Biochemist: The target is a copper-binding protein from Casimicrobium huifangae: MKLKNISPLLLALLTAAALISNSHAADDAKVADKSGKAIVSHTAIGVVKKLDAKSGSVVLAHEPVKSIDWPSMTMAFKVKNPTLFDKLTEGKKIEFVFTQQGRDYVVEAVK

The starting binder is a nanobody: DVQLVESGGGLVQPGGSLRLSCAASESISSFDLMAWYRQGPGEQRELVAVIQNGITLYYADSVKGRFTISRDNAKNMVYLLMSNLRPEDTAVYYCNRLGGEPWGQGTQVTVSS

Structure prediction before any mutation:
């Protein structure tokens, strides 16, 4: 019966930070899925350099991402949720959450 | 598992140039971020350069303006062009996807003054 209290959208938003950080408190937030595989999210700070809403791509000049030992880079991310486009204004410094989904790096949230 | 074979290293005088090559056993178009690393004597492995498709994302400060990373997805190759080499560039050079494992054997670059 436990599987019925979780919606796919609510699970992705709710568990990025809160539940898993309570148990093991590190730089990473983890969410278990049905298969037991963890989806790791990362928080970063960066300046929006270019948004291509038509292709769902954003170029971010981000500061180092300590959780995965990334240096500062200007790189492309995917944006699959179009409601985020309004928060990705060129020139704006943002704090954002991303995950690796296959070979893509996907922005999940803008804070 | 992806196997990575680095080549093109050698002994070179300071100020010289080398081009390193990385051949992958699988298509590198499957990996968004490809990188070169190096490990000098008694040192930890250091990230040198990162490329996303055809766009360079990162160079270590010690190599900026001297090294160029590139990739050719059709030939399944990643390259590191090194110019104006210094003794401090002496290291075993490795390619990989960014943050990836396992490592190849690397290719030795020795810059002797």
């Amino acid at each position: 019966m436990k599987l019925k209290n979780i919606s796919p959208l609510l699970l992705a938003l709710l568990t990025a930070a809160a539940l898993i950080s309570n148990s093991h408190a590190a730089d990473d937030a983890k969410v278990a899925d049905k298969s037991g595989k963890a989806i790791v999210s990362h928080t970063a700070i960066g300046v929006v350099k270019k948004l291509d809403a038509k292709s769902g791509s954003v170029v971010l000049a981000h500061e180092p991402v300590k959780s995965i030992d990334w240096p500062s880079m200007t790189m492309a991310f995917k944006v699959k949720n179009p409601t985020l486009f309004d928060k990705l204004t060129e020139g704006k410094k943002i704090e954002f959450v991303f995950t690796q989904q296959g070979r893509d790096y996907v922005v999940e949230a803008v804070k | 598992d992806v196997q990575l074979v680095e080549s093109g290293g050698g002994l070179v005088q300071p100020g010289g140039s080398l081009r390193l090559s990385c051949a992958a056993s699988e298509s590198i178009s499957s990996f968004d971020l490809m990188a070169w690393y190096r490990q000098g004597p008694g040192e930890q492995r250091e990230l040198v350069a990162v490329i996303q498709n055809g766009i360079t994302l990162y160079y270590a400060d010690s190599v900026k303006g001297r090294f160029t990373i590139s990739r050719d997805n059709a030939k399944n190759m990643v390259y590191l062009l090194m110019s104006n080499l210094r003794p401090e560039d002496t290291a075993v050079y490795y390619c990989n996807r960014l943050g990836g494992e396992p490592w190849g054997q690397g290719t030795q670059v020795t810059v002797s003054s």

How does it sit?

Structural biologist: Every structure and outcome here is a prediction, not a measurement. Numbering runs sequentially along each chain. From CDR2, binder Val50, Leu57 and Tyr58 gather around target Met73, while Gln52 hydrogen-bonds to the backbone of target Ala76. Binder Leu33 rests against target Trp70, Met75 and Tyr105, Leu98 against Trp70, and framework Leu47 against Pro71.

Biochemist: What does S27P do in CDR1?

Structural biologist: It ranks better and is kept. Neither residue makes lasting contact with the target, so proline may act by stiffening the loop.

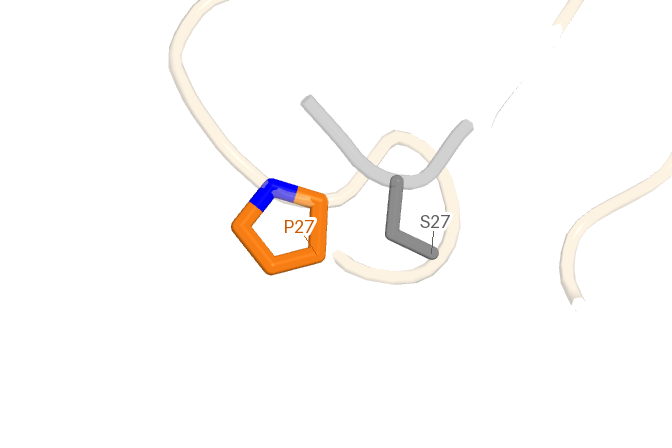
S27P, with no target residue near enough to draw; close-ups show old side chains in gray, new ones in orange and target residues in blue. In every panel, a dashed line is a polar contact in that particular model; the description keeps to bonds found in a majority of the models.

Biochemist: And D32E, in the same loop?

Structural biologist: That ranks worse. Binder Asp32 only grazes target Ala76, Arg103 and Tyr105. The longer glutamate ends up near target Asp104 in a shifted pose, and the like charges probably repel.

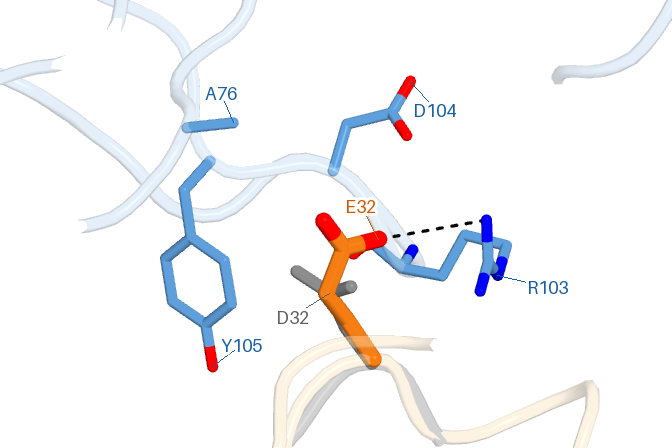
D32E with target Ala76, Arg103, Asp104 and Tyr105, the old binder overlaid on the new pose.

Biochemist: What about T56P/L98I?

Structural biologist: The pair is predicted to be very harmful. Binder position 56 stays off the target. Ile98 keeps the contact with target Trp70 and adds packing and a backbone hydrogen bond with Tyr105, but binder Leu57 loses target Met73.

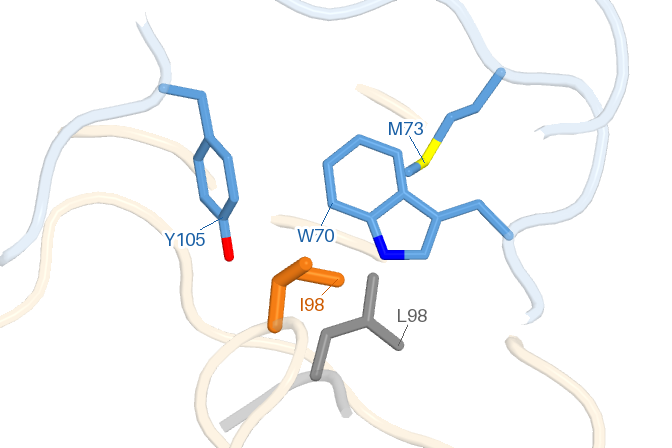
L98I with target Trp70, Met73 and Tyr105.

Biochemist: And L98I alone?

Structural biologist: It ranks far worse, so this swap could account for the pair's result. Binder Leu98 lay against target Trp70; with isoleucine, no reliable pose emerges. Branching next to the backbone may fit poorly here.

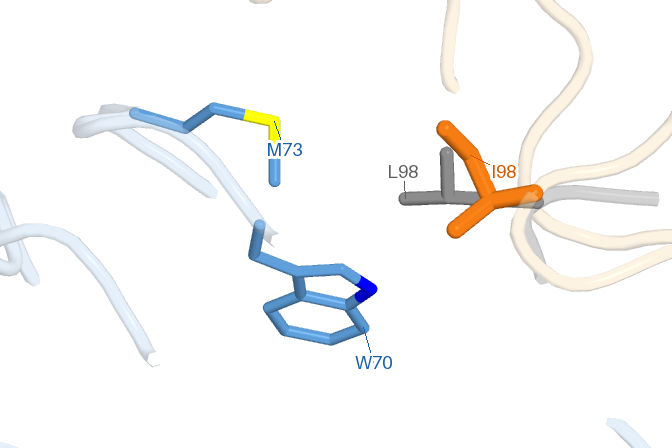
L98I with target Trp70 and Met73.

Biochemist: How does G99S/P102A fare in CDR3?

Structural biologist: It ranks far better and becomes the best design so far. Binder Ser99 hydrogen-bonds to target Trp70, where glycine had no stable contact; position 102 stays off the target. The pose moves, and target Arg103 gains packing from binder Val2, a salt bridge from Glu26 and a backbone hydrogen bond from Pro27. The serine is a plausible contributor, but the swaps cannot be credited separately.

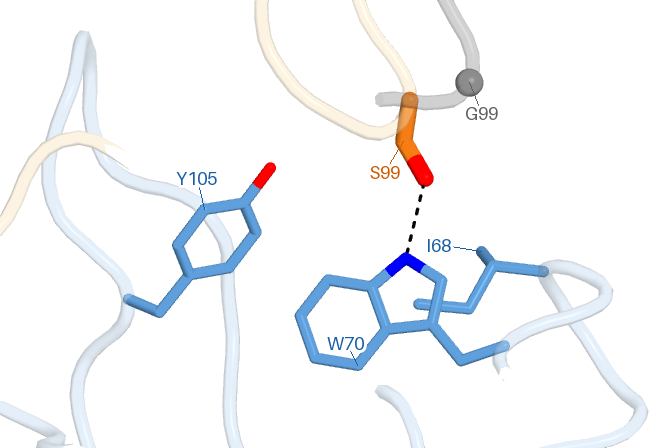
G99S with target Ile68, Trp70 and Tyr105.

Biochemist: What comes of L33I/L57Q?

Structural biologist: This variant ranks worse. Binder Ile33 keeps target Tyr105 but loses Trp70 and Met75. Where Leu57 nestled against target Met73 and Met75, Gln57 merely brushes Thr74 and Met75, and the pose shifts. A polar amide may suit the methionines poorly, though either swap could be responsible.

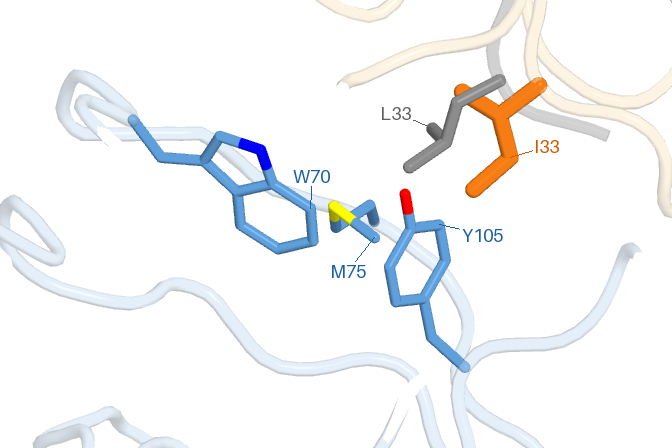
L33I with target Trp70, Met75 and Tyr105.

Biochemist: What does D32E do in this newer background?

Structural biologist: Here it is predicted to be very harmful. Binder Asp32 now has a salt bridge with target Arg103 to lose. Glutamate again approaches target Asp104, and the displaced binder also loses Val2 and Pro27 from Arg103. The same charge with longer reach seems to meet the wrong neighbor.

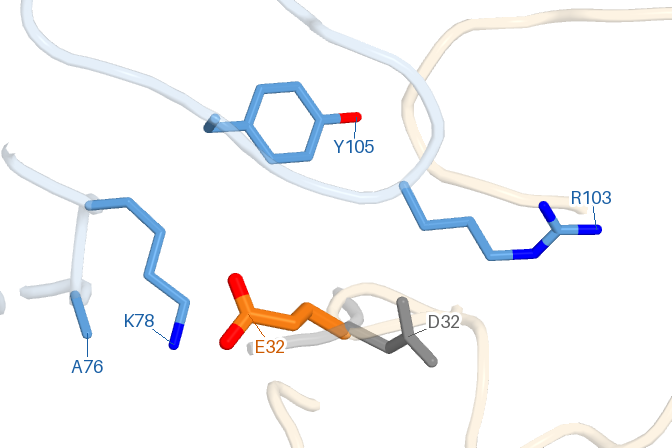
D32E with target Ala76, Lys78, Arg103 and Tyr105.

Biochemist: And L33F?

Structural biologist: It ranks far worse. Binder Phe33 retains target Met75 and Tyr105 but loses Trp70. The ring may be too bulky: the pose changes, bringing binder Asp32 near target Asp104 and taking Val2 and Pro27 off Arg103.

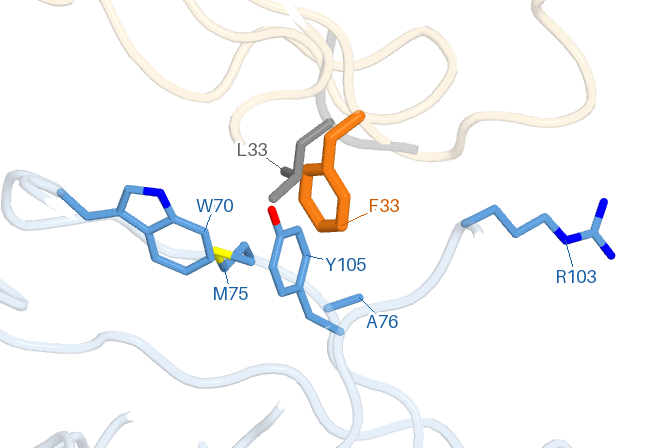
L33F with target Trp70, Met75, Ala76, Arg103 and Tyr105.

Biochemist: What happens with P27L/Y58L?

Structural biologist: Together they are predicted to be strongly harmful. Binder Leu27 preserves the backbone hydrogen bond to target Arg103. Leu58 still meets target Pro71 but, unlike tyrosine, misses Met73, which binder Val50 also loses as the pose shifts. Uncovering that methionine may be costly, though removing the proline could matter too.

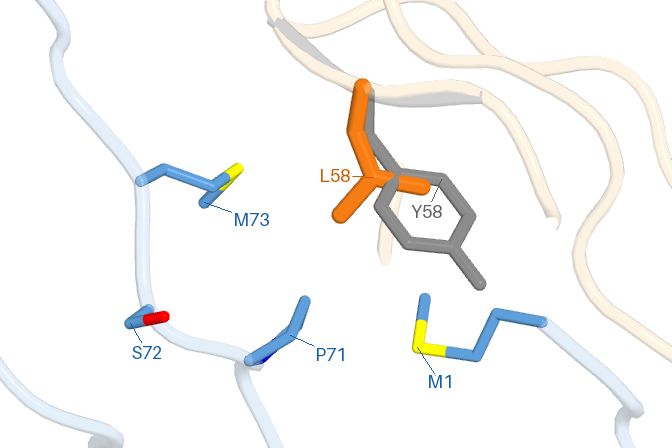
Y58L with target Met1, Pro71, Ser72 and Met73, the old binder overlaid on the new pose.

Biochemist: How about R97Y, in CDR3?

Structural biologist: It is predicted to be helpful and is carried forward. Binder Arg97 lay against target Arg103, pairing positive charges. Tyrosine keeps the packing, adds a hydrogen bond and presumably relieves repulsion. The gain comes even though the pose adjusts and binder Val2 and Pro27 leave Arg103.

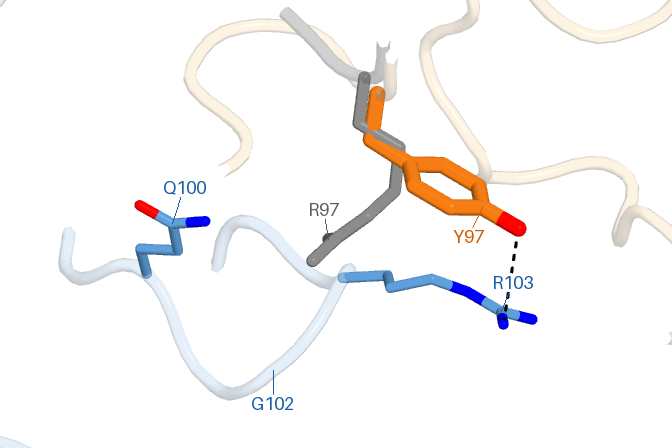
R97Y with target Gln100, Gly102 and Arg103.

Biochemist: What does L33G do?

Structural biologist: The variant ranks far worse. Binder Leu33 was packed against target Met75 and Tyr105, and with glycine the binder has no dependable placement. Removing the side chain probably leaves a hole in the hydrophobic contact.

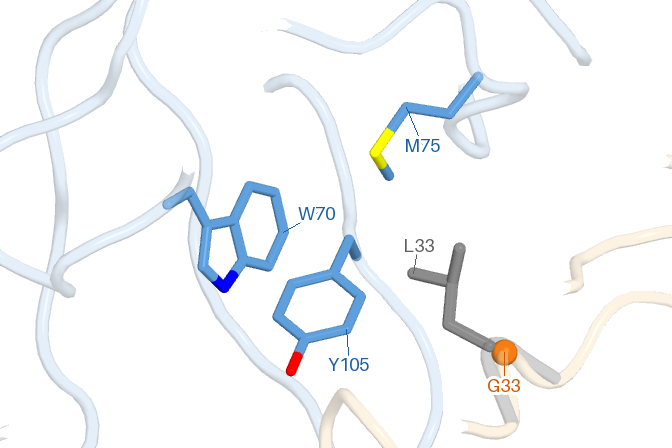
L33G with target Trp70, Met75 and Tyr105, the variant overlaid on the earlier design's pose.

Biochemist: And L33I by itself?

Structural biologist: It is predicted to be harmless, ranking about the same, so leucine stays. Binder Ile33 covers the same target Met75 and Tyr105, though Leu98 loses target Met73. That points toward glutamine as the problem in L33I/L57Q, although the background differed.

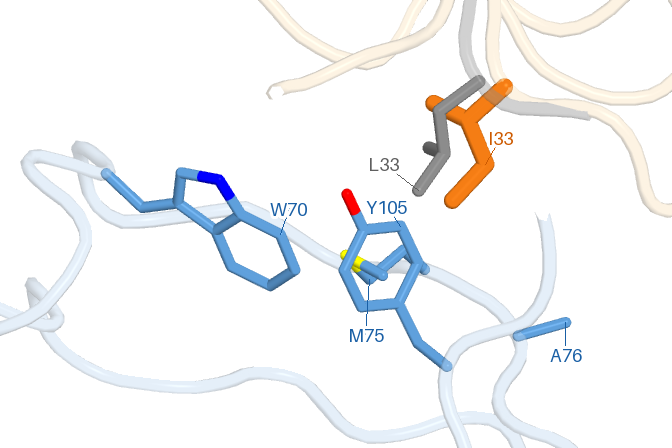
L33I with target Trp70, Met75, Ala76 and Tyr105.

Biochemist: Where does V50W/Y58W land?

Structural biologist: It ranks far worse than the best design so far. Binder Val50 and Tyr58 both contacted target Met73, and Tyr58 also Pro71. With tryptophans, no trustworthy pose is found. Crowding is likely, but could come from either ring.

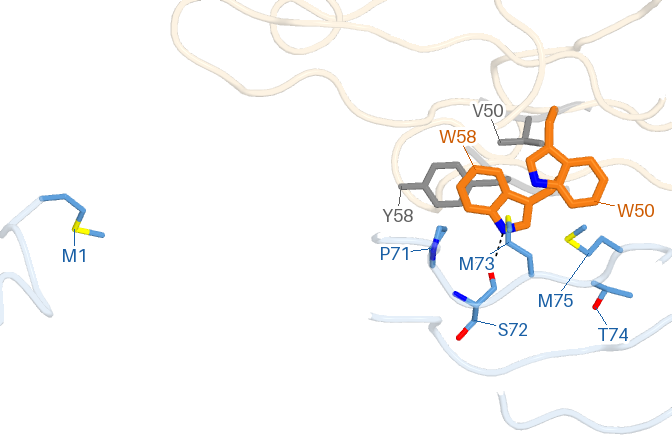
V50W/Y58W with target Met1, Pro71, Ser72, Met73, Thr74 and Met75.

Biochemist: What about L98A/S99D?

Structural biologist: The prediction is that it does major harm. Binder Leu98 packed against target Trp70 and Met73, with a backbone hydrogen bond to Tyr105; alanine only skims Trp70 and Tyr105. Ser99 touched target Ile68 and hydrogen-bonded to Trp70, whereas Asp99 bonds to Gln100 and Tyr105 in an altered pose. Those new bonds apparently cannot replace what the pair gives up.

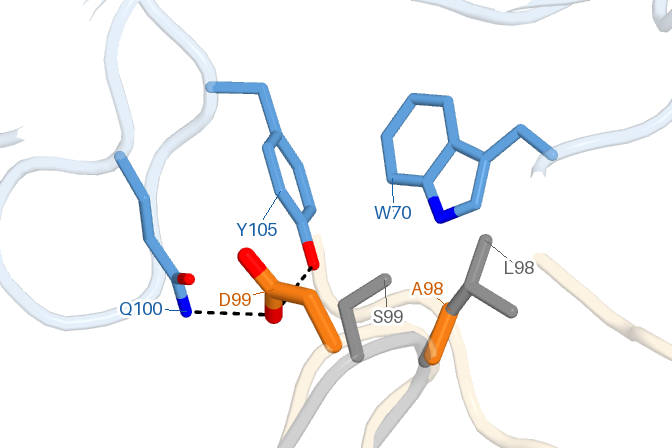
L98A/S99D with target Trp70, Gln100 and Tyr105, the old binder overlaid on the new pose.

Biochemist: And D32N/Y97R?

Structural biologist: That ranks far worse. Neutral binder Asn32 trades the salt bridge with target Arg103 for a hydrogen bond to its backbone and packing on Tyr105. Arg97 makes no lasting contact where tyrosine held Arg103. The pose shifts, and binder Phe31 leaves target Ser57, Ala76 and Lys78. Both swaps plausibly weaken the predicted hold on that arginine.

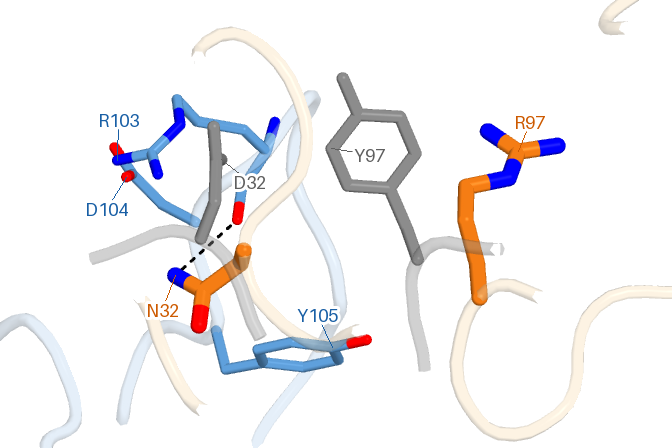
D32N/Y97R with target Arg103, Asp104 and Tyr105.

Biochemist: What does L57F do in CDR2?

Structural biologist: It is predicted to be very harmful. Binder Leu57 lay across target Met73 and Met75, but phenylalanine settles on neither. The binder moves, and its Val50 also loses Met73. Shape seems to matter beyond hydrophobicity.

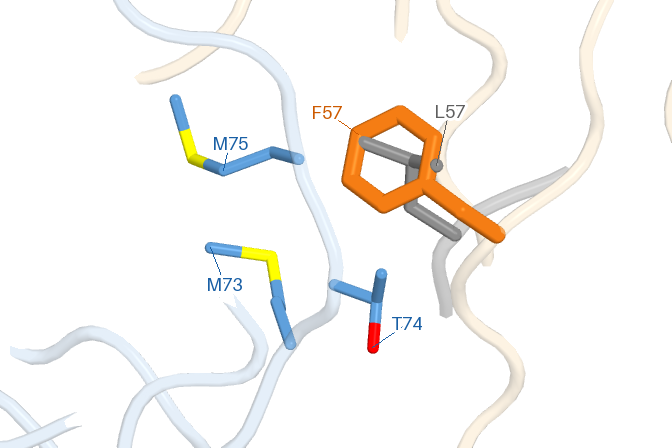
L57F with target Met73, Thr74 and Met75.

Biochemist: How does Y97P fare?

Structural biologist: It ranks far worse. Proline lacks the tyrosine's reach and hydroxyl, so it loses target Arg103 and scarcely meets Tyr105; it may also distort the backbone. Binder Ser30 and Phe31 take up Arg103 in a new pose, but Phe31 abandons target Ser57, Ala76 and Lys78.

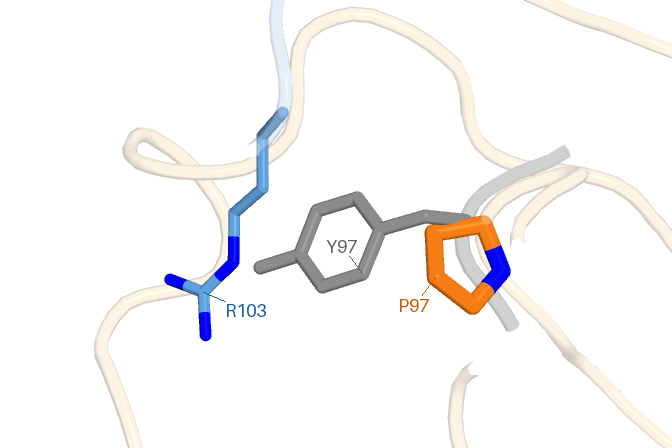
Y97P with target Arg103.

Biochemist: And L57W?

Structural biologist: This swap is predicted to be strongly harmful. Binder Trp57 keeps target Met75 and reaches Val59 and Thr74, but loses Met73. Binder Phe31 again moves from its patch to target Arg103. As with phenylalanine, the ring seems to unseat the binder.

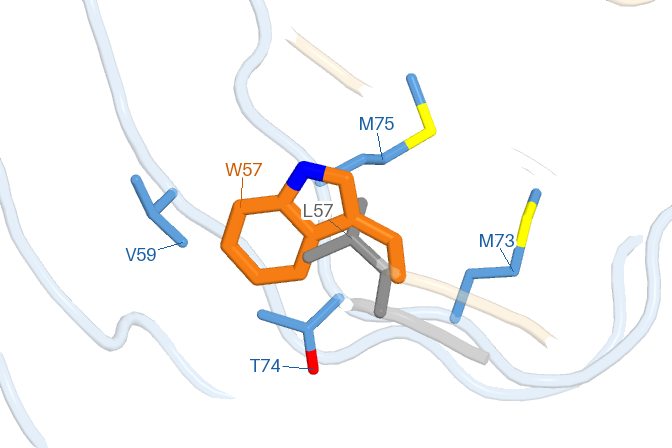
L57W with target Val59, Met73, Thr74 and Met75.

Biochemist: Which design comes out best overall?

Structural biologist: The one carrying S27P/R97Y/G99S/P102A, which ranks far better than the start and has a confidently predicted interface: DVQLVESGGGLVQPGGSLRLSCAASEPISSFDLMAWYRQGPGEQRELVAVIQNGITLYYADSVKGRFTISRDNAKNMVYLLMSNLRPEDTAVYYCNYLSGEAWGQGTQVTVSS

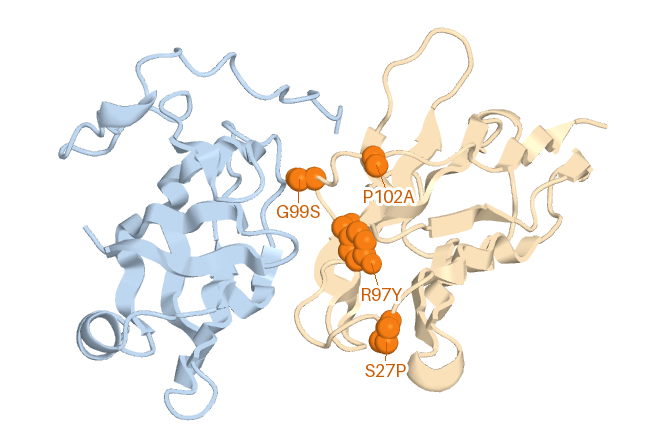
The whole final complex, with the target pale blue, the binder pale orange and side chains that differ from the start as orange spheres.

Biochemist: So what does this target want from a binder?

Structural biologist: The predictions favor closely fitted hydrophobic cover over target Trp70, Pro71, Met73, Met75 and Tyr105. On the binder, that means leucine or isoleucine at 33 and leucine at 57 and 98, supported by Leu47, Val50 and Tyr58. Around this, binder Ser99 hydrogen-bonds to target Trp70, Gln52 to the Ala76 backbone, and Phe31 rests on target Ser57, Ala76 and Lys78.

Target Arg103 is best met by acids and a hydrogen-bonding ring: binder Glu26, Asp32 and Tyr97. Proline at binder position 27 is also favored, perhaps for loop shape.

The predictions argue against aromatic rings at binder positions 33 and 57, paired tryptophans at 50 and 58, glycine at 33, isoleucine at 98, arginine or proline at 97, and glutamate at 32, which strays toward target Asp104.